Antibody Fv variants against BarA

The target is the hybrid sensory histidine kinase BarA from Methanothrix.

Target sequence: MPTRSKLNILLAEDNPVNQMTALIILKKLGYRADTANNGHEVLLALEDHPYDLVLMDIQMPEMDGIEATKIIRKRWPQGPKIIVVTAFDPEICRDLCYEVGADDFLNKPVKPEELDAAIERSMGEVFKAVS

Starting Fv, numbered sequentially along each chain: VH: QITLKESGPTLVKPTQTLTLTCTVSGFSLTRRLVHWIRQPPGKALEWLGVISYSGKTFYNAAFMSRLTITKDNSKNQVVLTMNNMDPVDTATYYCARMRPGSLSLGYWGQGTLVTVSS VL: DIQMTQSPSSLSASVGDRVTITCKASQDVSFFLAWYQQKPGKAPKLLIYDRNKRQTGVPDRFSGSGYGTDFTFTISSLQPEDIATYFCQQMNGNRWTFGQGTKLEIK

Backbone model:
Amino acid sequence: MPTRSKLNILLAEDNPVNQMTALIILKKLGYRADTANNGHEVLLALEDHPYDLVLMDIQMPEMDGIEATKIIRKRWPQGPKIIVVTAFDPEICRDLCYEVGADDFLNKPVKPEELDAAIERSMGEVFKAVS
Amino acid sequence: QITLKESGPTLVKPTQTLTLTCTVSGFSLTRRLVHWIRQPPGKALEWLGVISYSGKTFYNAAFMSRLTITKDNSKNQVVLTMNNMDPVDTATYYCARMRPGSLSLGYWGQGTLVTVSS
Amino acid sequence: DIQMTQSPSSLSASVGDRVTITCKASQDVSFFLAWYQQKPGKAPKLLIYDRNKRQTGVPDRFSGSGYGTDFTFTISSLQPEDIATYFCQQMNGNRWTFGQGTKLEIK
């Protein structure tokens, strides 16, 4: 619980209902997150603060999550872990997401247990270092 | 060099089953999805379906009752099977692949015209 | 199902003209919109992907814009080789849906 609250998470989601739902799930799991409403806001946040993890929706206005992921990997090769969250079927989108530099992938609707497992898979070394 | 090429019969009788083969080169079917699209003469393109790297299929609902897409990774072949052909199914049939980094169809075969006629 | 409606269905323009074609989706397709050029007897050629990105080798007179349901394709200065039919296509929701096409002719 204390280790989870120290994790710097950025939630990129433009839909207010989806954003609130994800924040509620994260809080129940013991995490906290800052928010961004599009890929451009993600980039601004990363310039301003270090983050351990970005939960990246790919369907956002202005700058989508695919484009944001490409830019993050180019600008910050050792940057945050990126978990893509999307309504696309994994068989359609998974290889695209990894090709552009995502670390993991979640399908909507996001279940708390699946989100927690994905965070733990992506943050295993960070959890060890913080512990 | 990435290529896709459609092959199969150019004439099919009503009620018969159409089988078309897309032969691919320059990429692996274990890594890339292949789509089937058709275009009736003078009309719009119609997406038929896609087969994923693992063999999972997604079909246009209008065709799914008579459409099957399969593949053989070792032969670099993706096969379209369409049952109960009708004259309205007369079209040029294409296979295609998405460009890197997008879901847009960046690579197309040259197409094969299939005529359905008594 | 998501329907894609192009406007106009056909148009005629002079060399050097600015040409604009629109595409409207019946539902939000986010940025998942492509534009294709098709010449008679040939397969479609991808011009614009992800609403506004030019495919490699496509001249910069071709451009796209839009988000959600309303999209625009522009040829800034029409050339004789641009005679073709142009299609939009959405790829949101595990579906690939084409517009009906716009036939472009030179006066």
């Amino acid at each position: 619980m204390p280790t989870r609250s120290k994790l710097n998470i950025l939630l990129a989601e433009d839909n207010p209902v989806n954003q609130m739902t994800a924040l509620i799930i994260l809080k129940k799991l013991g995490y906290r997150a800052d928010t961004a409403n599009n890929g451009h806001e993600v980039l601004l946040a990363l310039e301003d603060h270090p983050y351990d993890l970005v939960l990246m929706d790919i369907q956002m206005p202005e700058m989508d999550g695919i484009e944001a992921t490409k830019i993050i990997r180019k600008r910050w090769p050792q940057g945050p872990k990126i978990i893509v969250v999307t309504a696309f079927d994994p068989e359609i989108c998974r290889d695209l997401c990894y090709e552009v530099g995502a670390d993991d992938f979640l399908n909507k609707p996001v279940k708390p247990e699946e989100l927690d497992a994905a965070i733990e898979r992506s943050m295993g070394e960070v959890f060890k270092a913080v512990s | 060099q990435i290529t896709l090429k459609e092959s199969g019969p150019t004439l099919v009788k009503p009620t018969q089953t159409l089988t078309l083969t897309c032969t691919v080169s320059g990429f692996s079917l274990t890594r890339r999805l292949v789509h089937w699209i058709r275009q009736p003469p003078g009309k719009a393109l119609e997406w038929l379906g896609v087969i994923s790297y693992s063999g999972k299929t997604f079909y246009n609902a209008a065709f799914m009752s008579r459409l099957t897409i399969t593949k053989d990774n070792s032969k670099n072949q993706v096969v379209l099977t369409m049952n109960n052909m009708d004259p309205v199914d007369t079209a040029t049939y294409y296979c295609a692949r998405m460009r890197p980094g997008s879901l847009s169809l960046g690579y197309w075969g040259q197409g094969t015209l299939v005529t359905v006629s008594s | 199902d998501i329907q894609m409606t192009q406007s106009p269905s056909s148009l005629s323009a002079s060399v050097g003209d600015r040409v604009t074609i629109t595409c409207k989706a019946s539902q939000d397709v986010s940025f998942f919109l492509a534009w294709y050029q098709q010449k008679p007897g040939k397969a479609p050629k991808l011009l614009i992907y992800d609403r506004n990105k030019r495919q490699t080798g496509v001249p910069d007179r071709f451009s796209g814009s839009g988000y959600g349901t309303d999209f625009t394709f522009t040829i800034s200065s029409l050339q004789p080789e641009d005679i073709a039919t142009y299609f939009c296509q959405q790829m949101n929701g595990n579906r690939w849906t084409f517009g009906q096409g716009t036939k472009l002719e030179i006066k």

All structures and binding outcomes here are computed predictions, not measurements.

The first mutant is light-chain W96I, replacing a tryptophan that rests against target I92. Predicted binding is reduced. The isoleucine finds no lasting contact, and light-chain N94 loses touch with target F88. The large ring probably fills space that isoleucine cannot. The starting Fv remains the current lead.

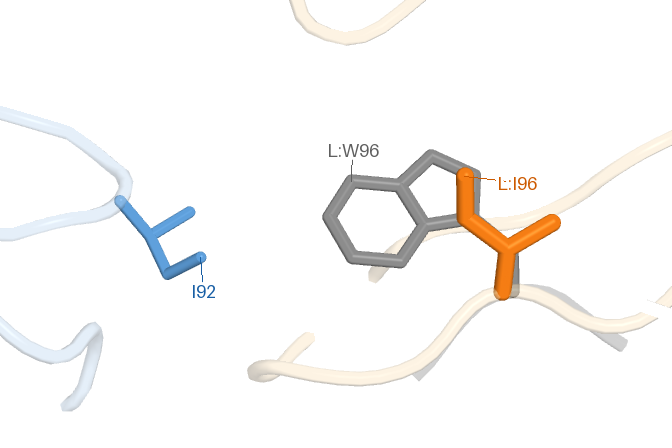
Light-chain W96I beside target I92, with the old side chain gray, the new one orange and the target blue. These views use one predicted model apiece and draw its polar contacts as dashes; only those that persist from model to model count as bonds in the text.

Heavy-chain S52D comes with light-chain S30G and N92S. S52 hydrogen-bonds to target E91, while S30 touches target Q59 and N92 hydrogen-bonds to it. This mutant is predicted to bind far worse. Its placement on the target is too uncertain to assign contacts. Repulsion between the aspartate and E91 is plausible, but so is lost support around Q59.

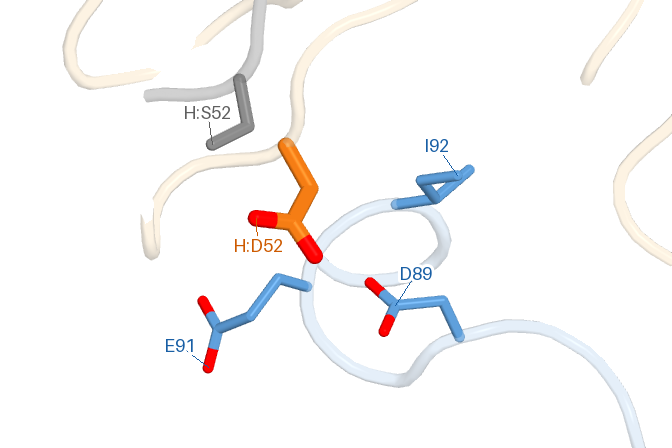
Heavy-chain S52D with target D89, E91 and I92.

Light-chain F32L replaces a ring lying against target I58, Q59 and F88. Predicted affinity increases, and the mutant becomes the current lead. Leucine keeps Q59 and F88 but gives up I58. Light-chain K53 now leans on target E67, and heavy-chain R99 sits near the similarly charged target K70. The smaller hydrophobic side chain may let neighboring loops settle more comfortably.

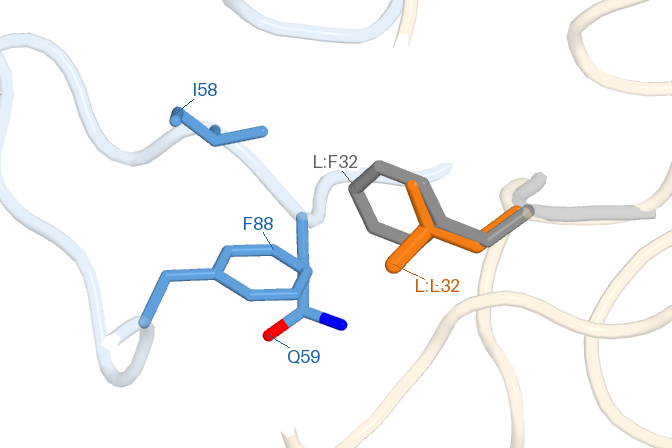
Light-chain F32L with target I58, Q59 and F88.

Next are heavy-chain Y53H and M98R. Y53 touches target E91 and R94, hydrogen-bonding to the latter, while M98 only grazes target I92. The pair is predicted to strengthen binding and is carried forward. Histidine keeps the E91 contact, arginine lies along target L96 and forms a salt bridge with target E99, and heavy-chain L103 reaches I92. The new charge pair is a likely contributor, though neither swap is tested alone.

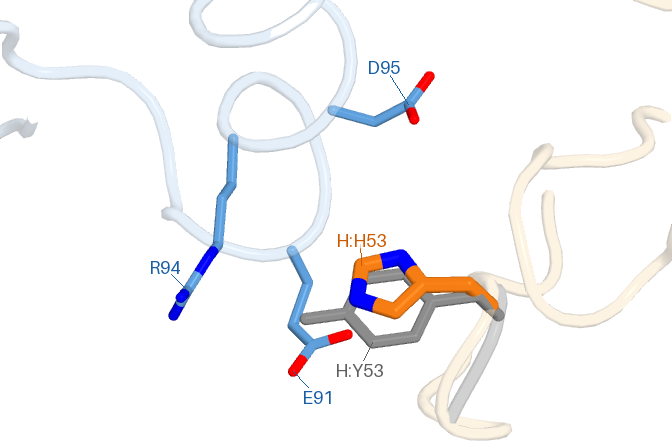
Heavy-chain Y53H with target E91, R94 and D95.

Heavy-chain R32Y replaces an arginine salt-bridged to target E99. Predicted binding is unchanged, so the current lead stands. Tyrosine hydrogen-bonds to E99, and heavy-chain H53 gains a hydrogen bond to target D95. With heavy-chain R98 already pairing with E99, a neutral donor seems sufficient here.

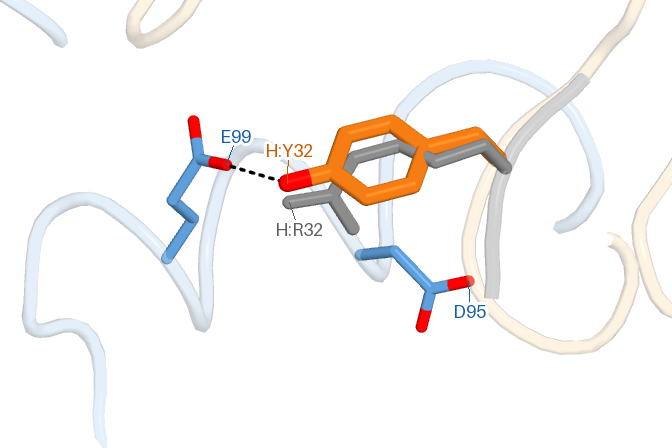
Heavy-chain R32Y with target D95 and E99.

Heavy-chain P100Y is paired with light-chain R54L. The proline just brushes target E99, and the arginine has no persistent target contact. Predicted affinity stays about level, and neither swap is kept. Tyrosine rests on E99 and hydrogen-bonds to its backbone, while leucine stays off the target. The added contacts bring no evident net benefit.

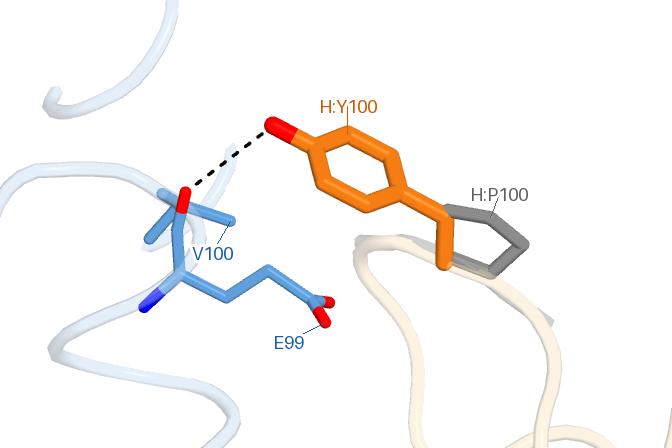
Heavy-chain P100Y with target E99 and V100.

Heavy-chain R32Y and P100Y are now combined with light-chain V29I. R32 forms a salt bridge with target E99, P100 grazes it, and V29 has no regular target partner. Predicted binding is improved, and all three swaps enter the current lead. Y32 hydrogen-bonds to E99, Y100 lies against it, and I29 makes no steady contact. Light-chain N94 gains a hydrogen bond to target D89, while heavy-chain K56 and F58 release D89 and light-chain W96 leaves target I92. Since neither tyrosine helps in its earlier mutant, they may cooperate, or isoleucine may adjust its loop from within.

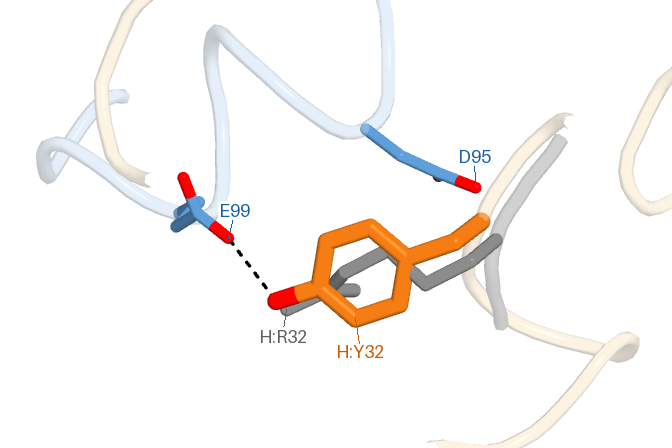
Heavy-chain R32Y shown near target D95 and E99.

Heavy-chain S54T alters a serine that hydrogen-bonds to target E91. The mutant is predicted to bind about as well and is set aside. Threonine keeps the bond, suggesting that either small hydroxyl side chain serves.

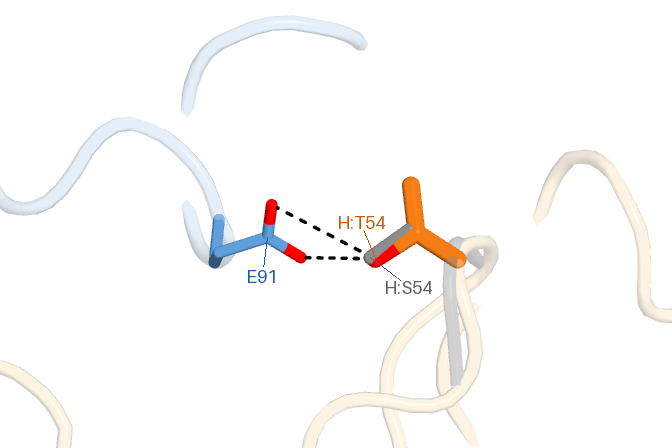
Heavy-chain S54T with target E91.

Heavy-chain F58H accompanies light-chain S30R. F58 sits against target E91 and I92, and S30 against target Q59. Predicted affinity decreases sharply. Histidine merely skims target D89, while arginine still touches Q59. On the light chain, L32 loses Q59, K53 loses its salt bridge to target E67, and N94 loses its bond to D89. The polar histidine may cover I92 poorly, and the long arginine may displace its neighbors.

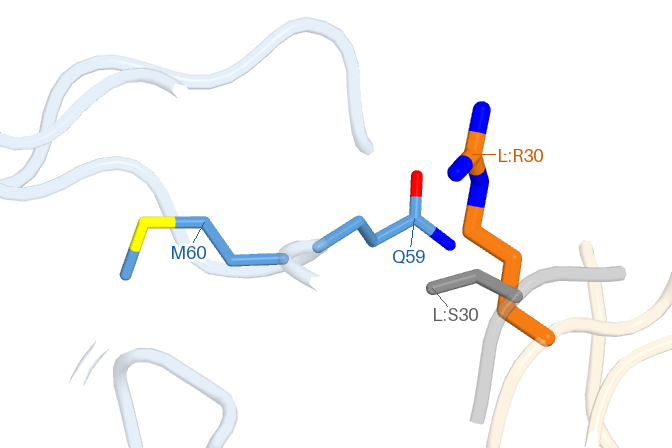
Light-chain S30R with target Q59 and M60.

Heavy-chain G101D and light-chain G93P replace two glycines. The G101 backbone hydrogen-bonds to target K70 and E99, and G93 lightly touches target F88 and I92. Together the swaps are predicted to diminish binding. Aspartate trades the backbone bonds for a salt bridge with K70, and proline holds no contact. Light-chain L32 and N92 lose target Q59, and light-chain N94 loses its bond to target D89. Gains elsewhere, including a salt bridge from heavy-chain R31 to E99, apparently do not compensate. Either glycine may permit a loop shape that its replacement resists.

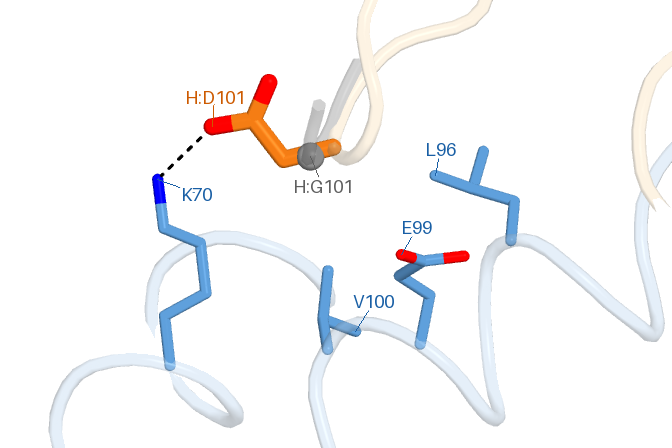
Heavy-chain G101D with target K70, L96, E99 and V100.

Heavy-chain H53D changes a histidine that touches target E91 and hydrogen-bonds to target R94 and D95. Predicted binding is essentially unchanged, and histidine stays. Aspartate makes no lasting contact, so the histidine's interactions probably contribute little overall.

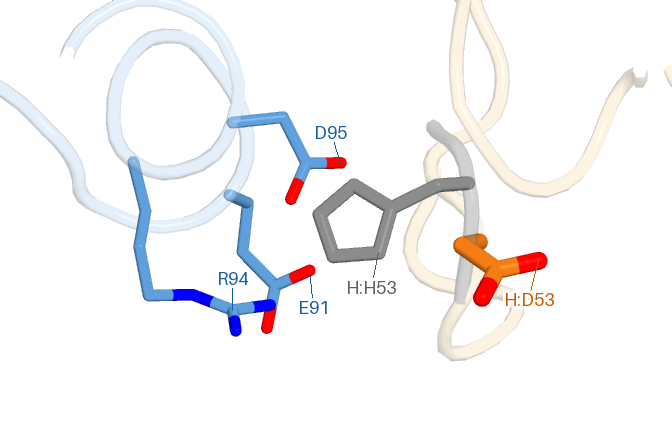
Heavy-chain H53D with target E91, R94 and D95.

Another mutant combines heavy-chain L33R, F58H and Y100P. L33 touches target I92, F58 touches target E91 and I92, and Y100 touches target E99. The set is predicted to weaken binding greatly. Arginine still reaches I92, but histidine only grazes target D89, and proline scarcely meets E99. Heavy-chain K56 regains its salt bridge to D89, while heavy-chain L103 loses target F88 and light-chain N94 loses D89 and I92. Surrounding the hydrophobic I92 with polar groups is a likely cost, though the swaps cannot be separated.

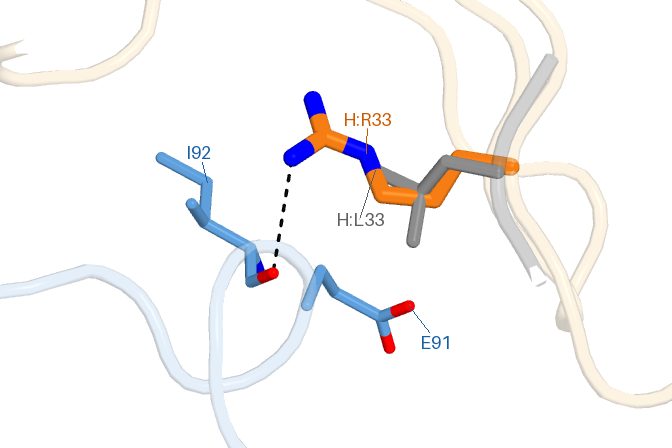
Heavy-chain L33R with target E91 and I92.

Heavy-chain G101V replaces only the glycine whose backbone bonds to target K70 and E99. This mutant is predicted to bind worse. Valine keeps the E99 bond and nestles against E99 and target V100, but the K70 bond disappears. Light-chain N94 also loses its bond to target D89, although heavy-chain K56 and F58 return to that residue. As with aspartate, a side chain here may disturb the backbone's approach to K70.

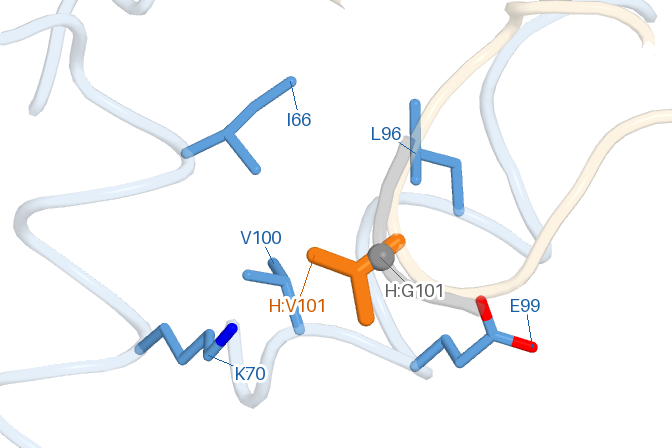
Heavy-chain G101V with target I66, K70, L96, E99 and V100.

Heavy-chain R31N, Y32F and S102W are tried together. R31 skims target D95, Y32 hydrogen-bonds to target E99, and S102 brushes target L96. Predicted binding is greatly reduced. Asparagine remains marginal, phenylalanine lacks the hydroxyl for E99, and tryptophan reaches target D64 and I66. Light-chain R51 loses its bond to the target E62 backbone, and light-chain S30 and L32 stop resting on target Q59, though S30 gains a hydrogen bond there. The missing hydroxyl, crowding by tryptophan, or both may be responsible.

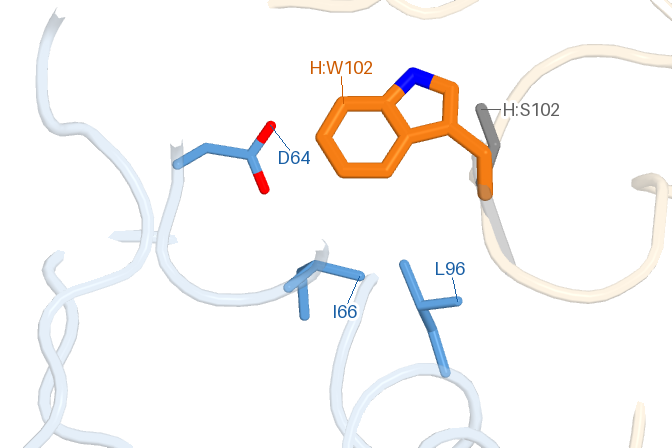
Heavy-chain S102W with target D64, I66 and L96.

Light-chain F31P exchanges a ring that contacts target Q59 and D64. Predicted affinity decreases steeply. Proline retains only D64, and light-chain S30 also loses Q59. Around target D89, light-chain N94 shifts its bond to the backbone, and heavy-chain K56 and F58 regain contact. Proline probably both removes useful surface and constrains the loop facing Q59.

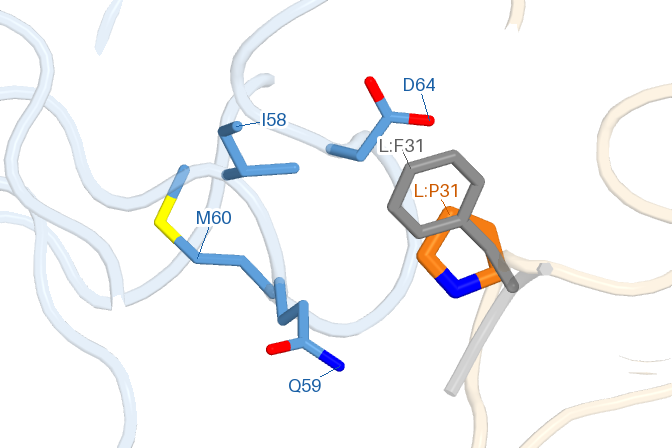
Light-chain F31P with target I58, Q59, M60 and D64.

The best design overall carries heavy-chain R32Y, Y53H, M98R and P100Y with light-chain V29I and F32L. It is predicted to bind far better than the starting Fv, with a confidently modelled interface.

Final sequence: VH: QITLKESGPTLVKPTQTLTLTCTVSGFSLTRYLVHWIRQPPGKALEWLGVISHSGKTFYNAAFMSRLTITKDNSKNQVVLTMNNMDPVDTATYYCARRRYGSLSLGYWGQGTLVTVSS VL: DIQMTQSPSSLSASVGDRVTITCKASQDISFLLAWYQQKPGKAPKLLIYDRNKRQTGVPDRFSGSGYGTDFTFTISSLQPEDIATYFCQQMNGNRWTFGQGTKLEIK

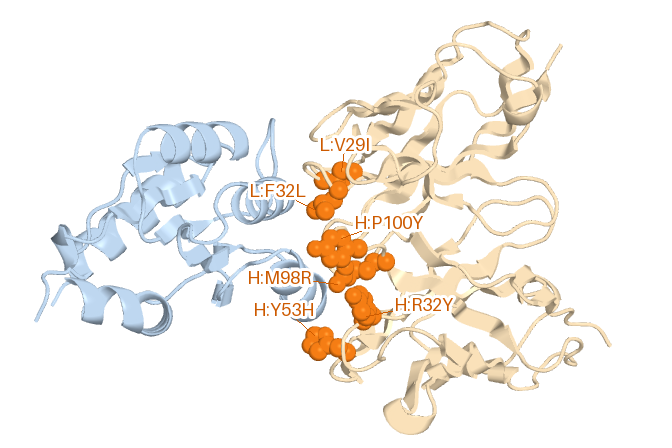
The final complex, with the target pale blue, the binder pale orange and side chains that differ from the start as orange spheres.

The predictions favor hydrophobic cover for target F88, I92 and L96, supplied by heavy-chain L33, F58 and L103 and light-chain L32, where leucine is preferred to phenylalanine. Target Q59 is best served by an undisturbed light-chain loop bearing S30, F31 and L32, with a hydrogen bond from light-chain N92.

Around the target's acidic residues, they favor donors and positive charges. Target E99 takes heavy-chain R98, the Y32 hydroxyl and the Y100 ring, although these swaps show gains only in combinations. Target E91 takes small hydroxyl side chains at heavy-chain 52 and 54, target D89 takes light-chain N94, and target D64 and E67 pair with light-chain K53. Heavy-chain 53 is comparatively tolerant.

Single swaps argue for keeping heavy-chain G101 and light-chain F31 and W96. Combined swaps suggest, less firmly, avoiding an acid at heavy-chain 52, polar replacements at heavy-chain 33 and 58, and bulk at heavy-chain 102. An added contact does not reliably improve predicted binding, especially when existing contacts at target Q59 or D89 are disturbed.